# Reading a cupin surface, one antibody mutation at a time

The target is a cupin type-2 domain-containing protein from the bacterium *Flavihumibacter*, and the binder is an antibody Fv. Its heavy chain is HC and its light chain LC, each numbered sequentially from its first residue.

Target sequence: MLHLNDIPAKEFLPGLFGKMLHGESSTLGVWEIRKGAVIPEHSHVNEQITYITEGELQMTIGGKTTVFGPGNVQVIPPNVPHSGLALTDCRVIDSWTPVREAYR

Starting design: VH: QVQLEQSGAEVKKPGSSVKVSCKASGPNVTGFVYSWVRQAPGQGLEWMGRIYRGVGIANYAQKFQGRVTFTADKSTATSYMELRSLKSEDTAVYYCARMINDLLIIYFDVWGLGTTVTVSS VL: DIVMTQSPLSLPVIPGEPASISCRSSQSLLGGSFEDLFDWYLQKPGQSPQLLIYLASKLASGVPDRFSGSGSGTDFTLTISRVEAEDVGVYYCLQANHTPPFTFGGGTKLEIK

Predicted complex (target, then binder):
């Protein structure tokens, strides 16, 4: 059993702080995102499920821009481009299947 | 292994358009990002933009904005680059390249053989 | 646009000797805790470019370990520990630091003396 406090956070990009837990088939990411942080447009083969627990995150998914708040959940299918802009400080939980190798 | 097959060489007059195709074959040919890169005679490489082939979303370098269109046909695993209002300086070899475009990792892992486009009177 | 400046423009070498190619970016490519989005490509005579190194220092699949990459921020170096005849061609660096356009260096032509 692991506690999140025992997982060191890394700054993946300016203002984007993440803790990653890699299983055999999937990855769970816990993000703390500073207000104003930009998550550049990217895509990957992994199916992603994004869950906003705190704050307001503007996401562009497949060309459609929406503001996500606490309790919002979204499936991002494989290879769909997505980007983000934190309108406030945010806390976000992401899952990826298969394992998110780029974040190891 | 993935291979990228490009359409044949073209000779065009100034003011006309050219449409170059790039067909992917091999395993896992759908859902990837593709870039177009050109190389004028005796010159280096110039990135023109990219297309997310699975959804048809494209981004263009500002230099080409308004003159170039990328499209894709998912059923045939083929991408297209159309360059309009051709000028003599558009004479170049045009490459398609498969692109990994992820947050922490970006590179071009597979390149087509190139398509020579010659613009002359 | 980020300007990538390579040196030297031409590099004649004797087979078996080491070679080194520099690339400098006009802006720092540093991001968070991860490697710079910086690549090296080789275009052999009459061929399309092929990936050699990504993330500044990671060898692409099938690339011999006599190739290595180093540097970060603004200064990057490609090193060939012992040049072989098959290594001739033009070497290009590329930055892909999220802000379009992605830009290549001007190239370094490696030739056998």
């Amino acid at each position: 059993m692991l506690h999140l406090n025992d997982i060191p956070a890394k700054e993946f990009l300016p203002g984007l702080f993440g803790k990653m837990l890699h299983g055999e088939s999937s990855t769970l990411g816990v993000w703390e995102i500073r207000k104003g942080a930009v998550i550049p447009e990217h895509s990957h083969v992994n199916e992603q499920i994004t869950y906003i627990t705190e704050g307001e995150l503007q996401m562009t998914i497949g060309g459609k821009t929406t503001v996500f708040g606490p309790g919002n959940v979204q499936v991002i299918p494989p290879n769909v481009p997505h980007s983000g802009l934190a309108l406030t400080d945010c806390r976000v939980i992401d899952s990826w299947t298969p394992v998110r190798e780029a974040y190891r | 292994q993935v291979q990228l097959e490009q359409s044949g060489a073209e000779v065009k007059k100034p003011g006309s358009s050219v449409k170059v195709s790039c067909k992917a074959s091999g395993p896992n040919v759908t859902g990837f990002v593709y870039s177009w890169v050109r190389q004028a005679p005796g010159q280096g490489l110039e990135w023109m933009g990219r297309i997310y082939r699975g959804v048809g979303i494209a981004n263009y370098a500002q230099k080409f904005q308004g003159r170039v269109t990328f499209t894709a046909d998912k059923s045939t695993a083929t991408s297209y680059m159309e360059l309009r209002s051709l000028k003599s300086e558009d004479t170049a070899v045009y490459y398609c390249a498969r692109m990994i475009n992820d947050l922490l990792i970006i590179y071009f892992d597979v390149w087509g053989l190139g398509t020579t486009v010659t613009v002359s009177s | 646009d980020i300007v990538m400046t390579q040196s030297p423009l031409s590099l004649p070498v004797i087979p078996g000797e080491p070679a080194s190619i520099s690339c400098r970016s006009s802006q720092s490519l540093l991001g968070g805790s991860f490697e710079d989005l910086f690549d090296w490509y080789l275009q052999k005579p009459g061929q399309s470019p092929q990936l050699l190194i990504y993330l500044a220092s990671k060898l692409a699949s099938g690339v011999p370990d006599r190739f290595s990459g180093s540097g970060s921020g603004t200064d990057f170096t490609l090193t060939i520990s012992r040049v072989e005849a098959e290594d001739v061609g033009v070497y290009y660096c590329l930055q892909a630091n999220h802000t379009p356009p992605f830009t290549f260096g001007g190239g370094t032509k490696l030739e056998i003396k």

In the starting model, HC R50 formed a salt bridge with target E41, while HC Y52, V55 and I57 lay over the loops around S43, G62 and P81. HC D102 paired with target R100, and HC L103 and L104 covered L13, H42, F12 and Y103. On the light chain, S33 and F34 met the strand at E11 and F12, and H98 sat against P40.

Structures and binding changes alike were computed, and no measurement has confirmed them. Each trial is compared with the reference, meaning the best design so far.

**Trial 1.** The binder was changed by HC Y52L/HC I105L/LC S33D. Y52 hydrogen-bonded to target E41 and packed against E41, S43 and P81; I105 grazed A102; S33 hydrogen-bonded to E11. What followed for predicted binding was a large impairment, so the reference stayed. L52 kept E41 and P81 but lost S43, and D33 only brushed K10 and E11. One likely contributor is that D33 set a negative charge beside acidic E11.

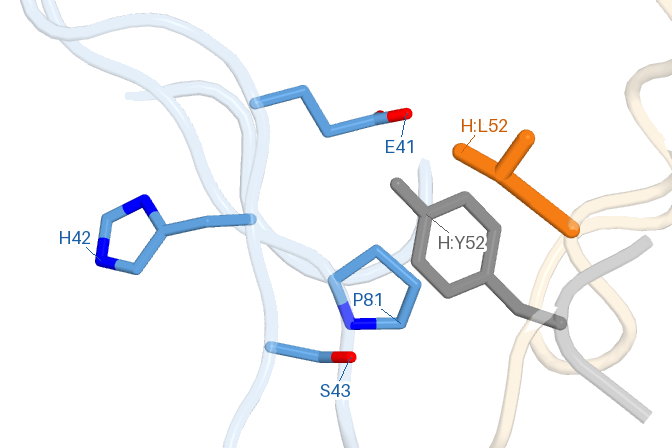
HC Y52L near target residues E41, H42, S43 and P81, with the old side chain in gray, the new one in orange and the target in blue. These views use one predicted model apiece and draw its polar contacts as dashes; some don't hold up in repeat predictions, and the text doesn't count them.

**Trial 2.** Next came HC V33I/HC N101T/LC F34H. V33 lightly touched target S43, N101 shared a backbone-to-backbone hydrogen bond with S43, and F34 packed against K10 and F12. Bearing these mutations, the binder was predicted to bind the target much less strongly, and the reference stayed. The model found no reliable placement, so new contacts can't be read. Histidine is smaller and more polar than phenylalanine, which may have suited F12 poorly.

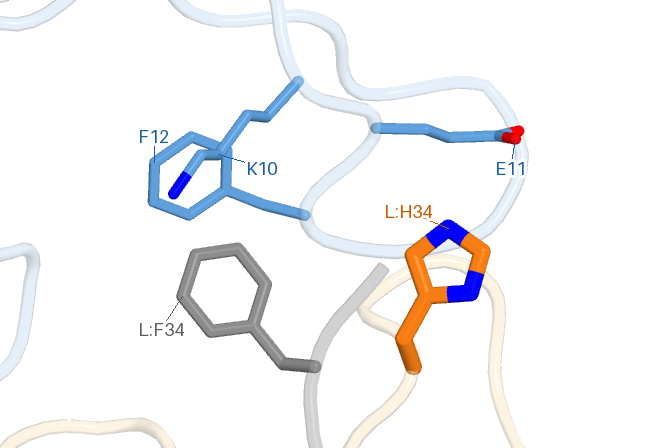
LC F34H near target K10, E11 and F12, with the variant laid onto the earlier design's pose.

**Trial 3.** This trial paired HC Y52V with HC D102T. Y52 had its hydrogen bond to target E41 and its packing on E41, S43 and P81; D102 formed a salt bridge with R100 and packed against H44. The way I see it, Y52V/D102T was a large predicted loss for binding, and the reference stayed. Again the modelled placement was unreliable. A plausible factor is that threonine has no charge to offer R100.

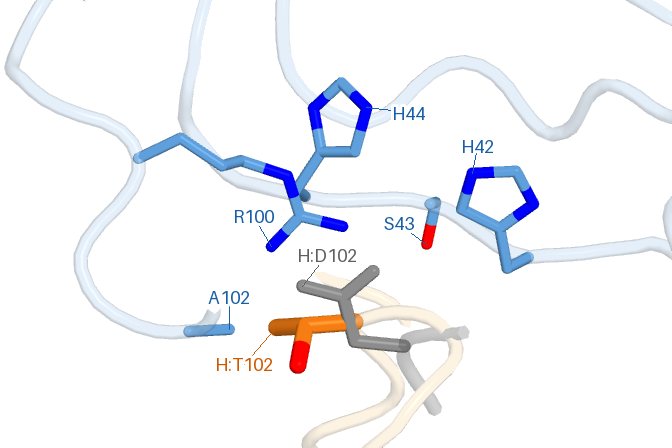
HC D102T near target H42, S43, H44, R100 and A102.

**Trial 4.** The mutations were HC D102A/LC S33G. D102 held its salt bridge with target R100 and its packing on H44, and S33 its hydrogen bonds to E11. Checked in silico, the pair looked like a major binder downgrade, and the reference stayed. A102 kept only a backbone hydrogen bond to R100, and G33 had no steady contact. Nearby HC residues gained packing on H42, L13 and A102, but probably not enough to replace the lost charge pairing.

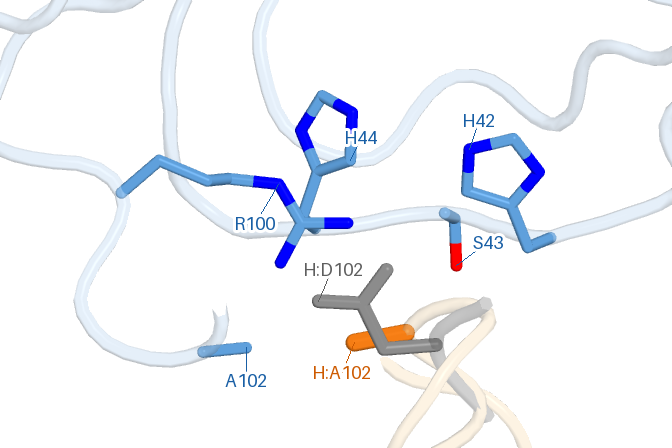
HC D102A near target H42, S43, H44, R100 and A102.

**Trial 5.** The binder was changed by LC S33Y/LC H98I. S33 hydrogen-bonded to target E11 through both backbone and side chain, and H98 packed against P40. What followed for predicted binding was impairment, so the reference stayed. Y33 kept the backbone bond to E11 and added a hydrogen bond and packing on K10, while I98 still packed against P40. These contacts don't explain the loss.

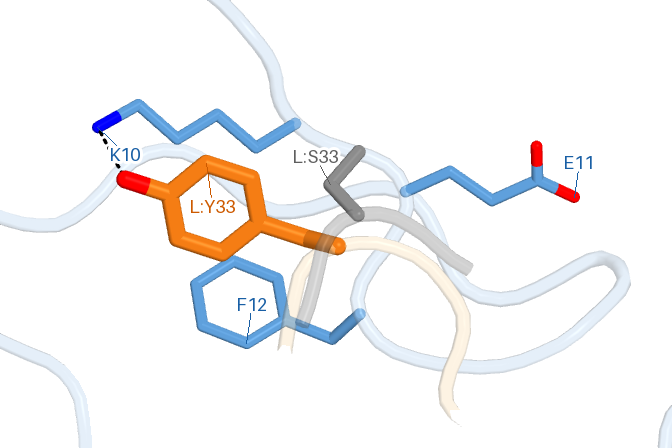
LC S33Y near target K10, E11 and F12.

**Trial 6.** Here HC I57Q joined LC H98I. I57 packed against target G62, and H98 against P40. Bearing these mutations, the binder was predicted to bind less strongly, and the reference stayed. Q57 hydrogen-bonded to E41 and to the backbone of G63 and packed on P81; I98 kept P40. On the light chain, S33 lost its backbone bond to E11 and F34 its packing on K10. The contacts are mixed and don't settle the cause.

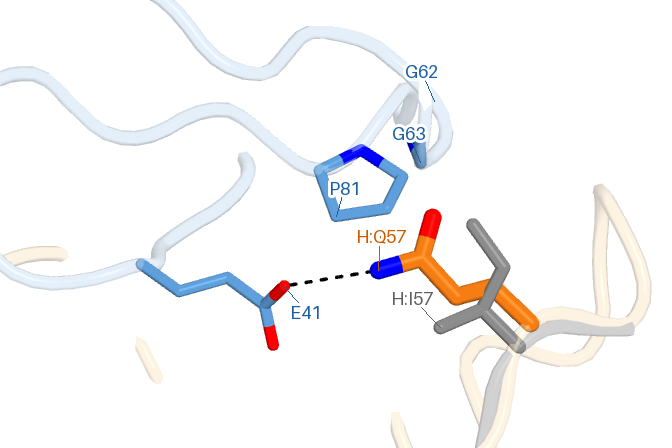
HC I57Q near target E41, G62, G63 and P81.

**Trial 7.** Four heavy-chain mutations came together: G31L/I57L/N101P/I105T. G31 grazed target N79, I57 packed against G62, N101 shared a backbone hydrogen bond with S43, and I105 grazed A102. The way I see it, the set was a large predicted loss for binding, and the reference stayed. L31 gained packing and a backbone hydrogen bond at N79, L57 kept G62, and P101 kept its bond to S43. T105 lost steady contact, but so small a change hardly accounts for the result.

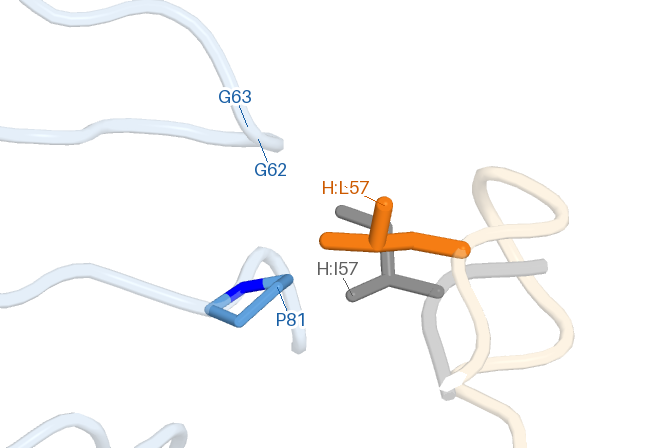
HC I57L near target G62, G63 and P81.

**Trial 8.** The mutations were HC V33Y/HC Y52F. V33 lightly touched target S43, while Y52 hydrogen-bonded to E41 and packed against E41, S43 and P81. Checked in silico, the pair looked like a binder downgrade, and the reference stayed. Y33 took up a hydrogen bond to E41 and packed on E41 and H42; F52 kept S43 and P81 but not E41. The bulkier Y33 may have crowded its neighbor.

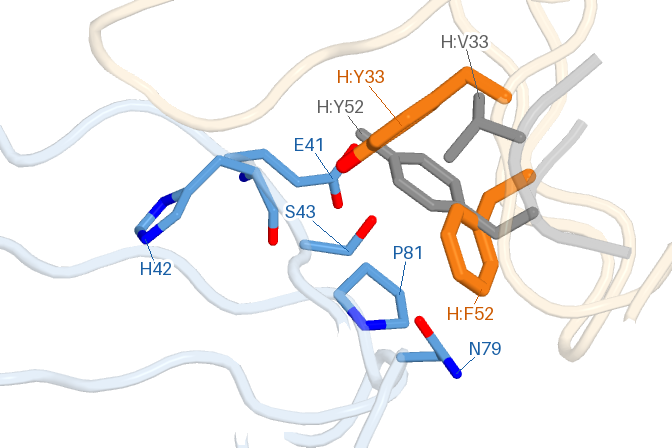
HC Y52F and HC V33Y near target E41, H42, S43, N79 and P81.

**Trial 9.** The binder was changed by HC L103Y/HC I105N/LC F34Y. L103 packed against target L13 and H42, I105 grazed A102, and F34 packed against K10 and F12. What followed for predicted binding was a large impairment, so the reference stayed. Y103 kept its packing and added a hydrogen bond to target Y103, LC Y34 shifted to E11, and N105 had no steady contact. With several contacts gained, the size of the loss remains unexplained.

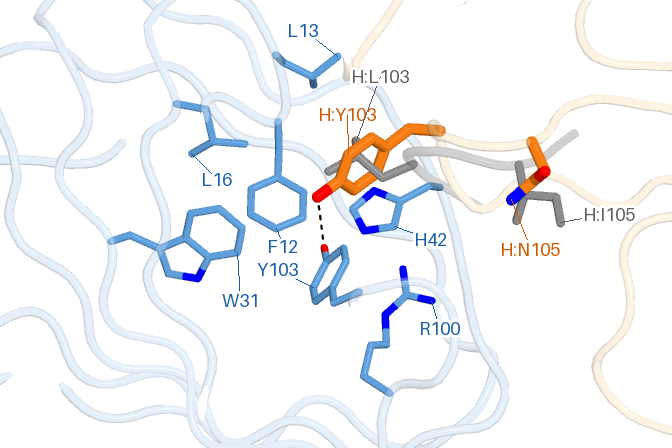
HC L103Y and HC I105N near target F12, L13, L16, W31, H42, R100 and Y103.

**Trial 10.** HC G31T/HC G54A came next. G31 grazed target N79, and G54 had no steady contact. Bearing these mutations, the binder was predicted to bind the target more strongly, and both were carried forward in a new reference. T31 made no steady contact and A54 only grazed N79, so the contacts don't explain the gain.

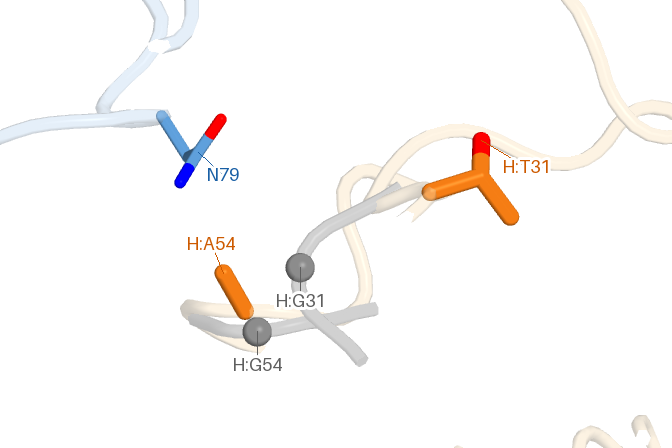
HC G31T and HC G54A near target N79, with the old binder laid onto the new pose.

**Trial 11.** The mutations were HC G56N/LC G31L/LC F34G/LC E35D. F34 packed against target K10 and F12, G31 grazed F12, L13 and P14, and HC G56 and LC E35 had no steady contact. The way I see it, the set was a predicted loss for binding, and the reference stayed. L31 brushed only L13, and the other three new residues had no steady contact. Glycine has no side chain to cover F12, a likely part of the cost.

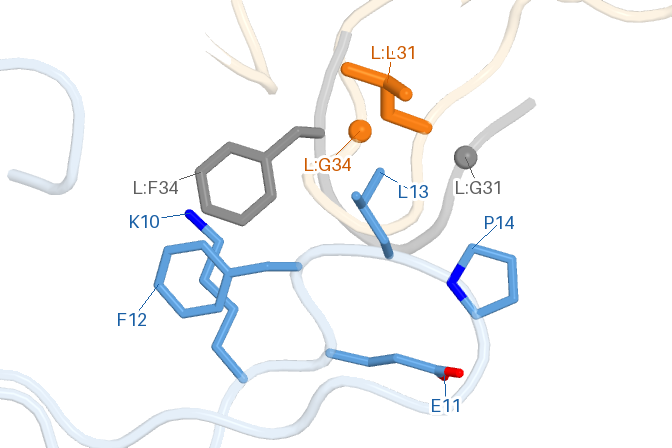
LC F34G and LC G31L near target K10, E11, F12, L13 and P14.

**Trial 12.** This trial combined HC F32G/HC Y52F/HC F108M/LC G32I. Y52 hydrogen-bonded to target E41 and packed against E41, S43 and P81; LC G32 grazed E11; HC F32 and F108 had no steady contact. Checked in silico, the set looked like a binder upgrade, and all four were carried forward in a new reference. F52 lost the hydrogen bond but kept all its packing, and I32 grazed L13, P14 and P40. HC T31 now hydrogen-bonded to N79, A54 packed there, and V55 reached V80. These added contacts may have helped.

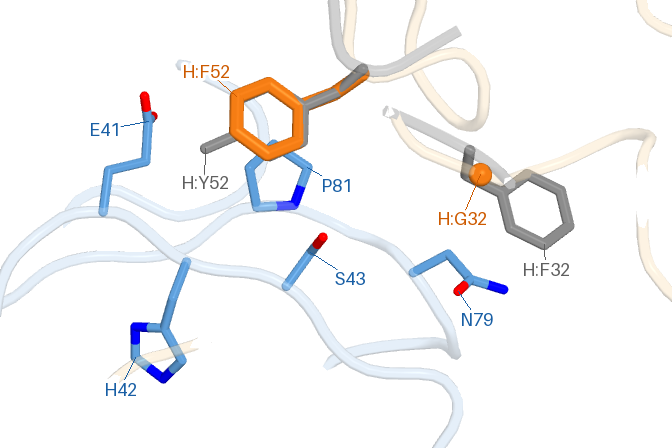
HC Y52F and HC F32G near target E41, H42, S43, N79 and P81.

**Trial 13.** The binder was changed by HC V55L/HC I57N/HC L103N/HC L104I. V55 packed against target V80 and P81, I57 against G62, L103 against L13 and H42, and L104 against L13 and Y103. What followed for predicted binding was a large impairment, so the reference stayed. No reliable placement emerged. Polar asparagine was probably a poor substitute for leucine beside L13.

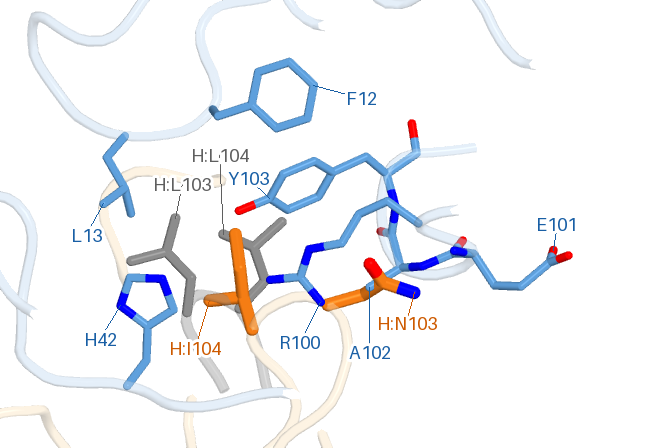
HC L103N and HC L104I near target F12, L13, H42, R100, E101, A102 and Y103, with the variant laid onto the earlier design's pose.

**Trial 14.** HC T30N/HC G56N/LC G31L followed. T30 and G56 had no steady contact, and LC G31 only grazed target P14. Bearing these mutations, the binder was predicted to bind with about unchanged strength, and the reference stayed. The new residues touched no more than the old ones, which fits the result.

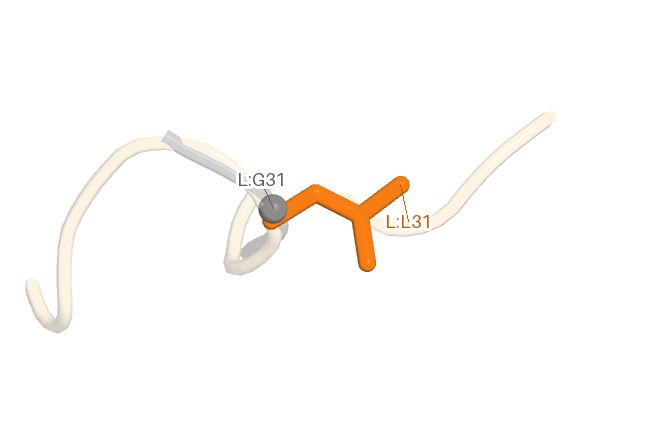
LC G31L, with no target residue close enough to be drawn.

**Trial 15.** The mutations were HC A54V/HC V55G/HC N101Y/HC D102Y. A54 packed against target N79, V55 against V80 and P81, N101 shared its backbone hydrogen bond with S43, and D102 formed its salt bridge with R100. The way I see it, the set was a large predicted loss for binding, and the reference stayed. The modelled placement was unreliable. Neutral tyrosine could not replace the charge facing R100, a likely contributor.

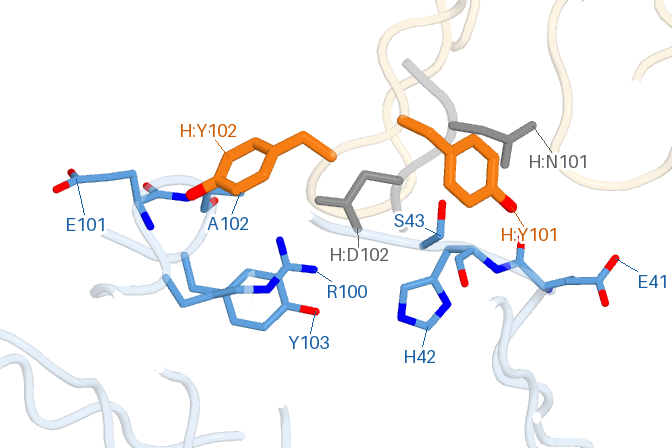
HC N101Y and HC D102Y near target E41, H42, S43, R100, E101, A102 and Y103, with the variant laid onto the earlier design's pose.

**Trial 16.** Here the mutations were HC Y107L/LC G31L/LC P100L. LC G31 grazed target P14; the other two had no steady contact. Checked in silico, the set looked like a binder upgrade, and all three were carried forward in a new reference. Their own contacts were unchanged, while HC L103 gained P40 and HC L104 lost L13. That leaves the gain largely unexplained.

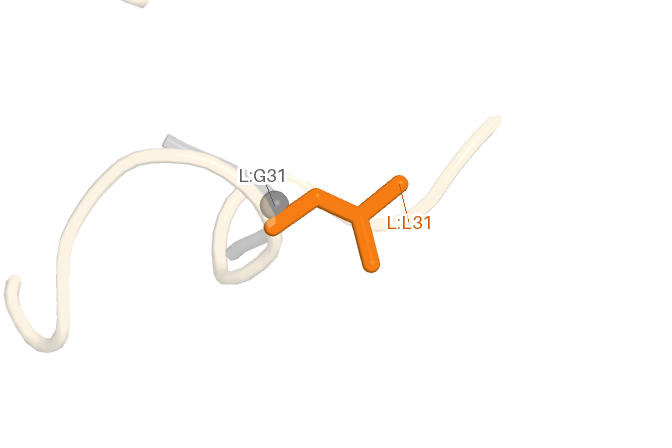
LC G31L, with no target residue close enough to be drawn.

**Trial 17.** The binder was changed by HC T31G/LC I32G/LC F34Y. T31 hydrogen-bonded to and packed on target N79, I32 grazed L13, P14 and P40, and F34 packed against E11, F12, L13 and P14. What followed for predicted binding was no clear net effect, so the reference stayed. G31 lost N79, and Y34 packed on K10 and F12, while LC S33 regained its hydrogen bonds to E11. Losses and gains may have offset each other.

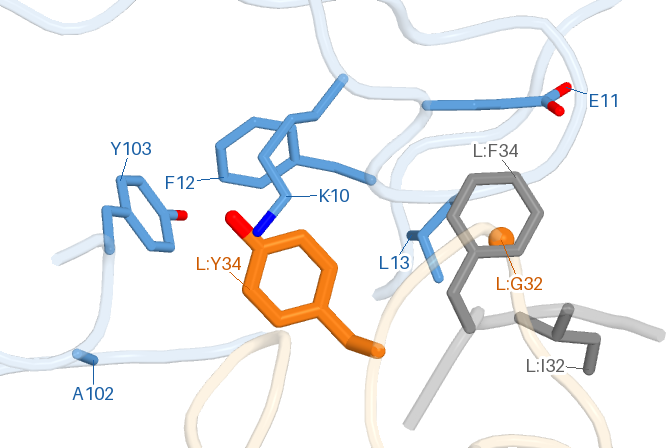
LC F34Y and LC I32G near target K10, E11, F12, L13, A102 and Y103, with the old binder laid onto the new pose.

**Trial 18.** Last came HC F52H/HC N101Q/LC I32R/LC S33L. F52 packed against target E41, S43 and P81, N101 shared its backbone hydrogen bond with S43, I32 grazed L13, P14 and P40, and S33 grazed L13 and P14. Bearing these mutations, the binder was predicted to bind much less strongly, and the reference stayed. H52 and Q101 hydrogen-bonded to E41, and R32 formed a salt bridge with E11, but LC F34 kept only F12. That lost packing may have outweighed the new polar contacts.

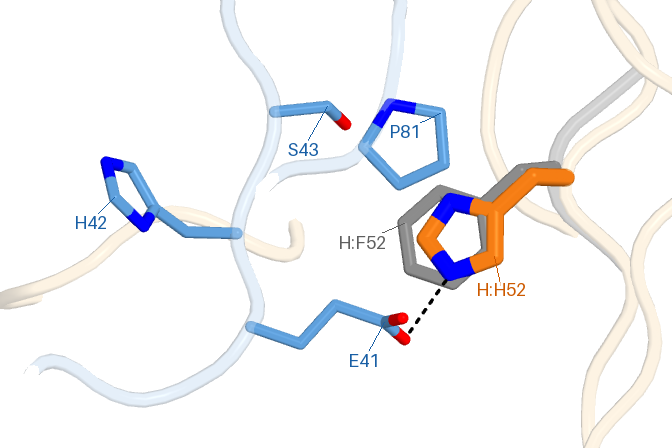
HC F52H near target E41, H42, S43 and P81.

The overall best was therefore the design from trial 16, predicted to bind far more strongly than the start.

Final design: VH: QVQLEQSGAEVKKPGSSVKVSCKASGPNVTTGVYSWVRQAPGQGLEWMGRIFRAVGIANYAQKFQGRVTFTADKSTATSYMELRSLKSEDTAVYYCARMINDLLIILMDVWGLGTTVTVSS VL: DIVMTQSPLSLPVIPGEPASISCRSSQSLLLISFEDLFDWYLQKPGQSPQLLIYLASKLASGVPDRFSGSGSGTDFTLTISRVEAEDVGVYYCLQANHTLPFTFGGGTKLEIK

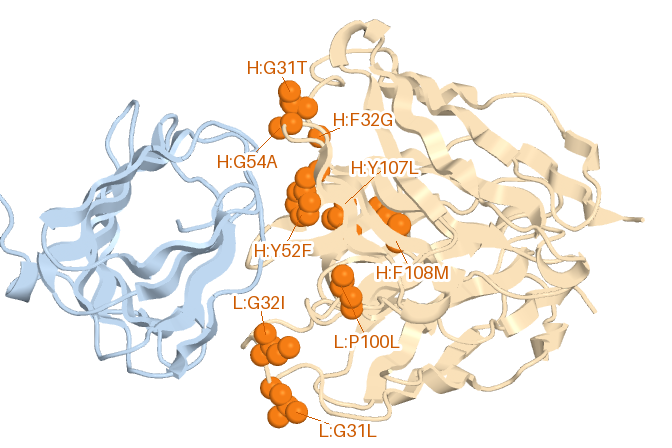
The whole final complex, with the target in pale blue, the binder in pale orange and the side chains that differ from the start as orange spheres.

**What this target wants from a binder**

The predictions favor a greasy, well-packed interface pinned by a few charges. HC 102 should stay acidic to face target R100: threonine, alanine and tyrosine all came with large losses, though never alone. HC R50 pairs with E41 and was never varied. HC 52 seems to want a large aromatic ring over E41, S43 and P81. Phenylalanine served in the best design, so tyrosine's hydroxyl looks dispensable, while leucine, valine and histidine all appeared in losing sets.

HC 103 and 104 are best kept as leucines against L13, P40, H42 and Y103, and HC V55 and I57 as they are over V80, P81 and G62. LC 34 needs an aromatic residue against F12: histidine and glycine fared badly, and tyrosine gave mixed results. HC N101 is safest unchanged, since every set that replaced it lost heavily, even when its backbone bond to S43 survived. T31 and A54 on HC can reach N79, but that contact appears helpful rather than essential.

Avoid acidic residues near E11, and don't trade packing for new polar contacts: several losing sets gained hydrogen bonds. Most mutations were tested in groups, so these are leanings, not isolated effects.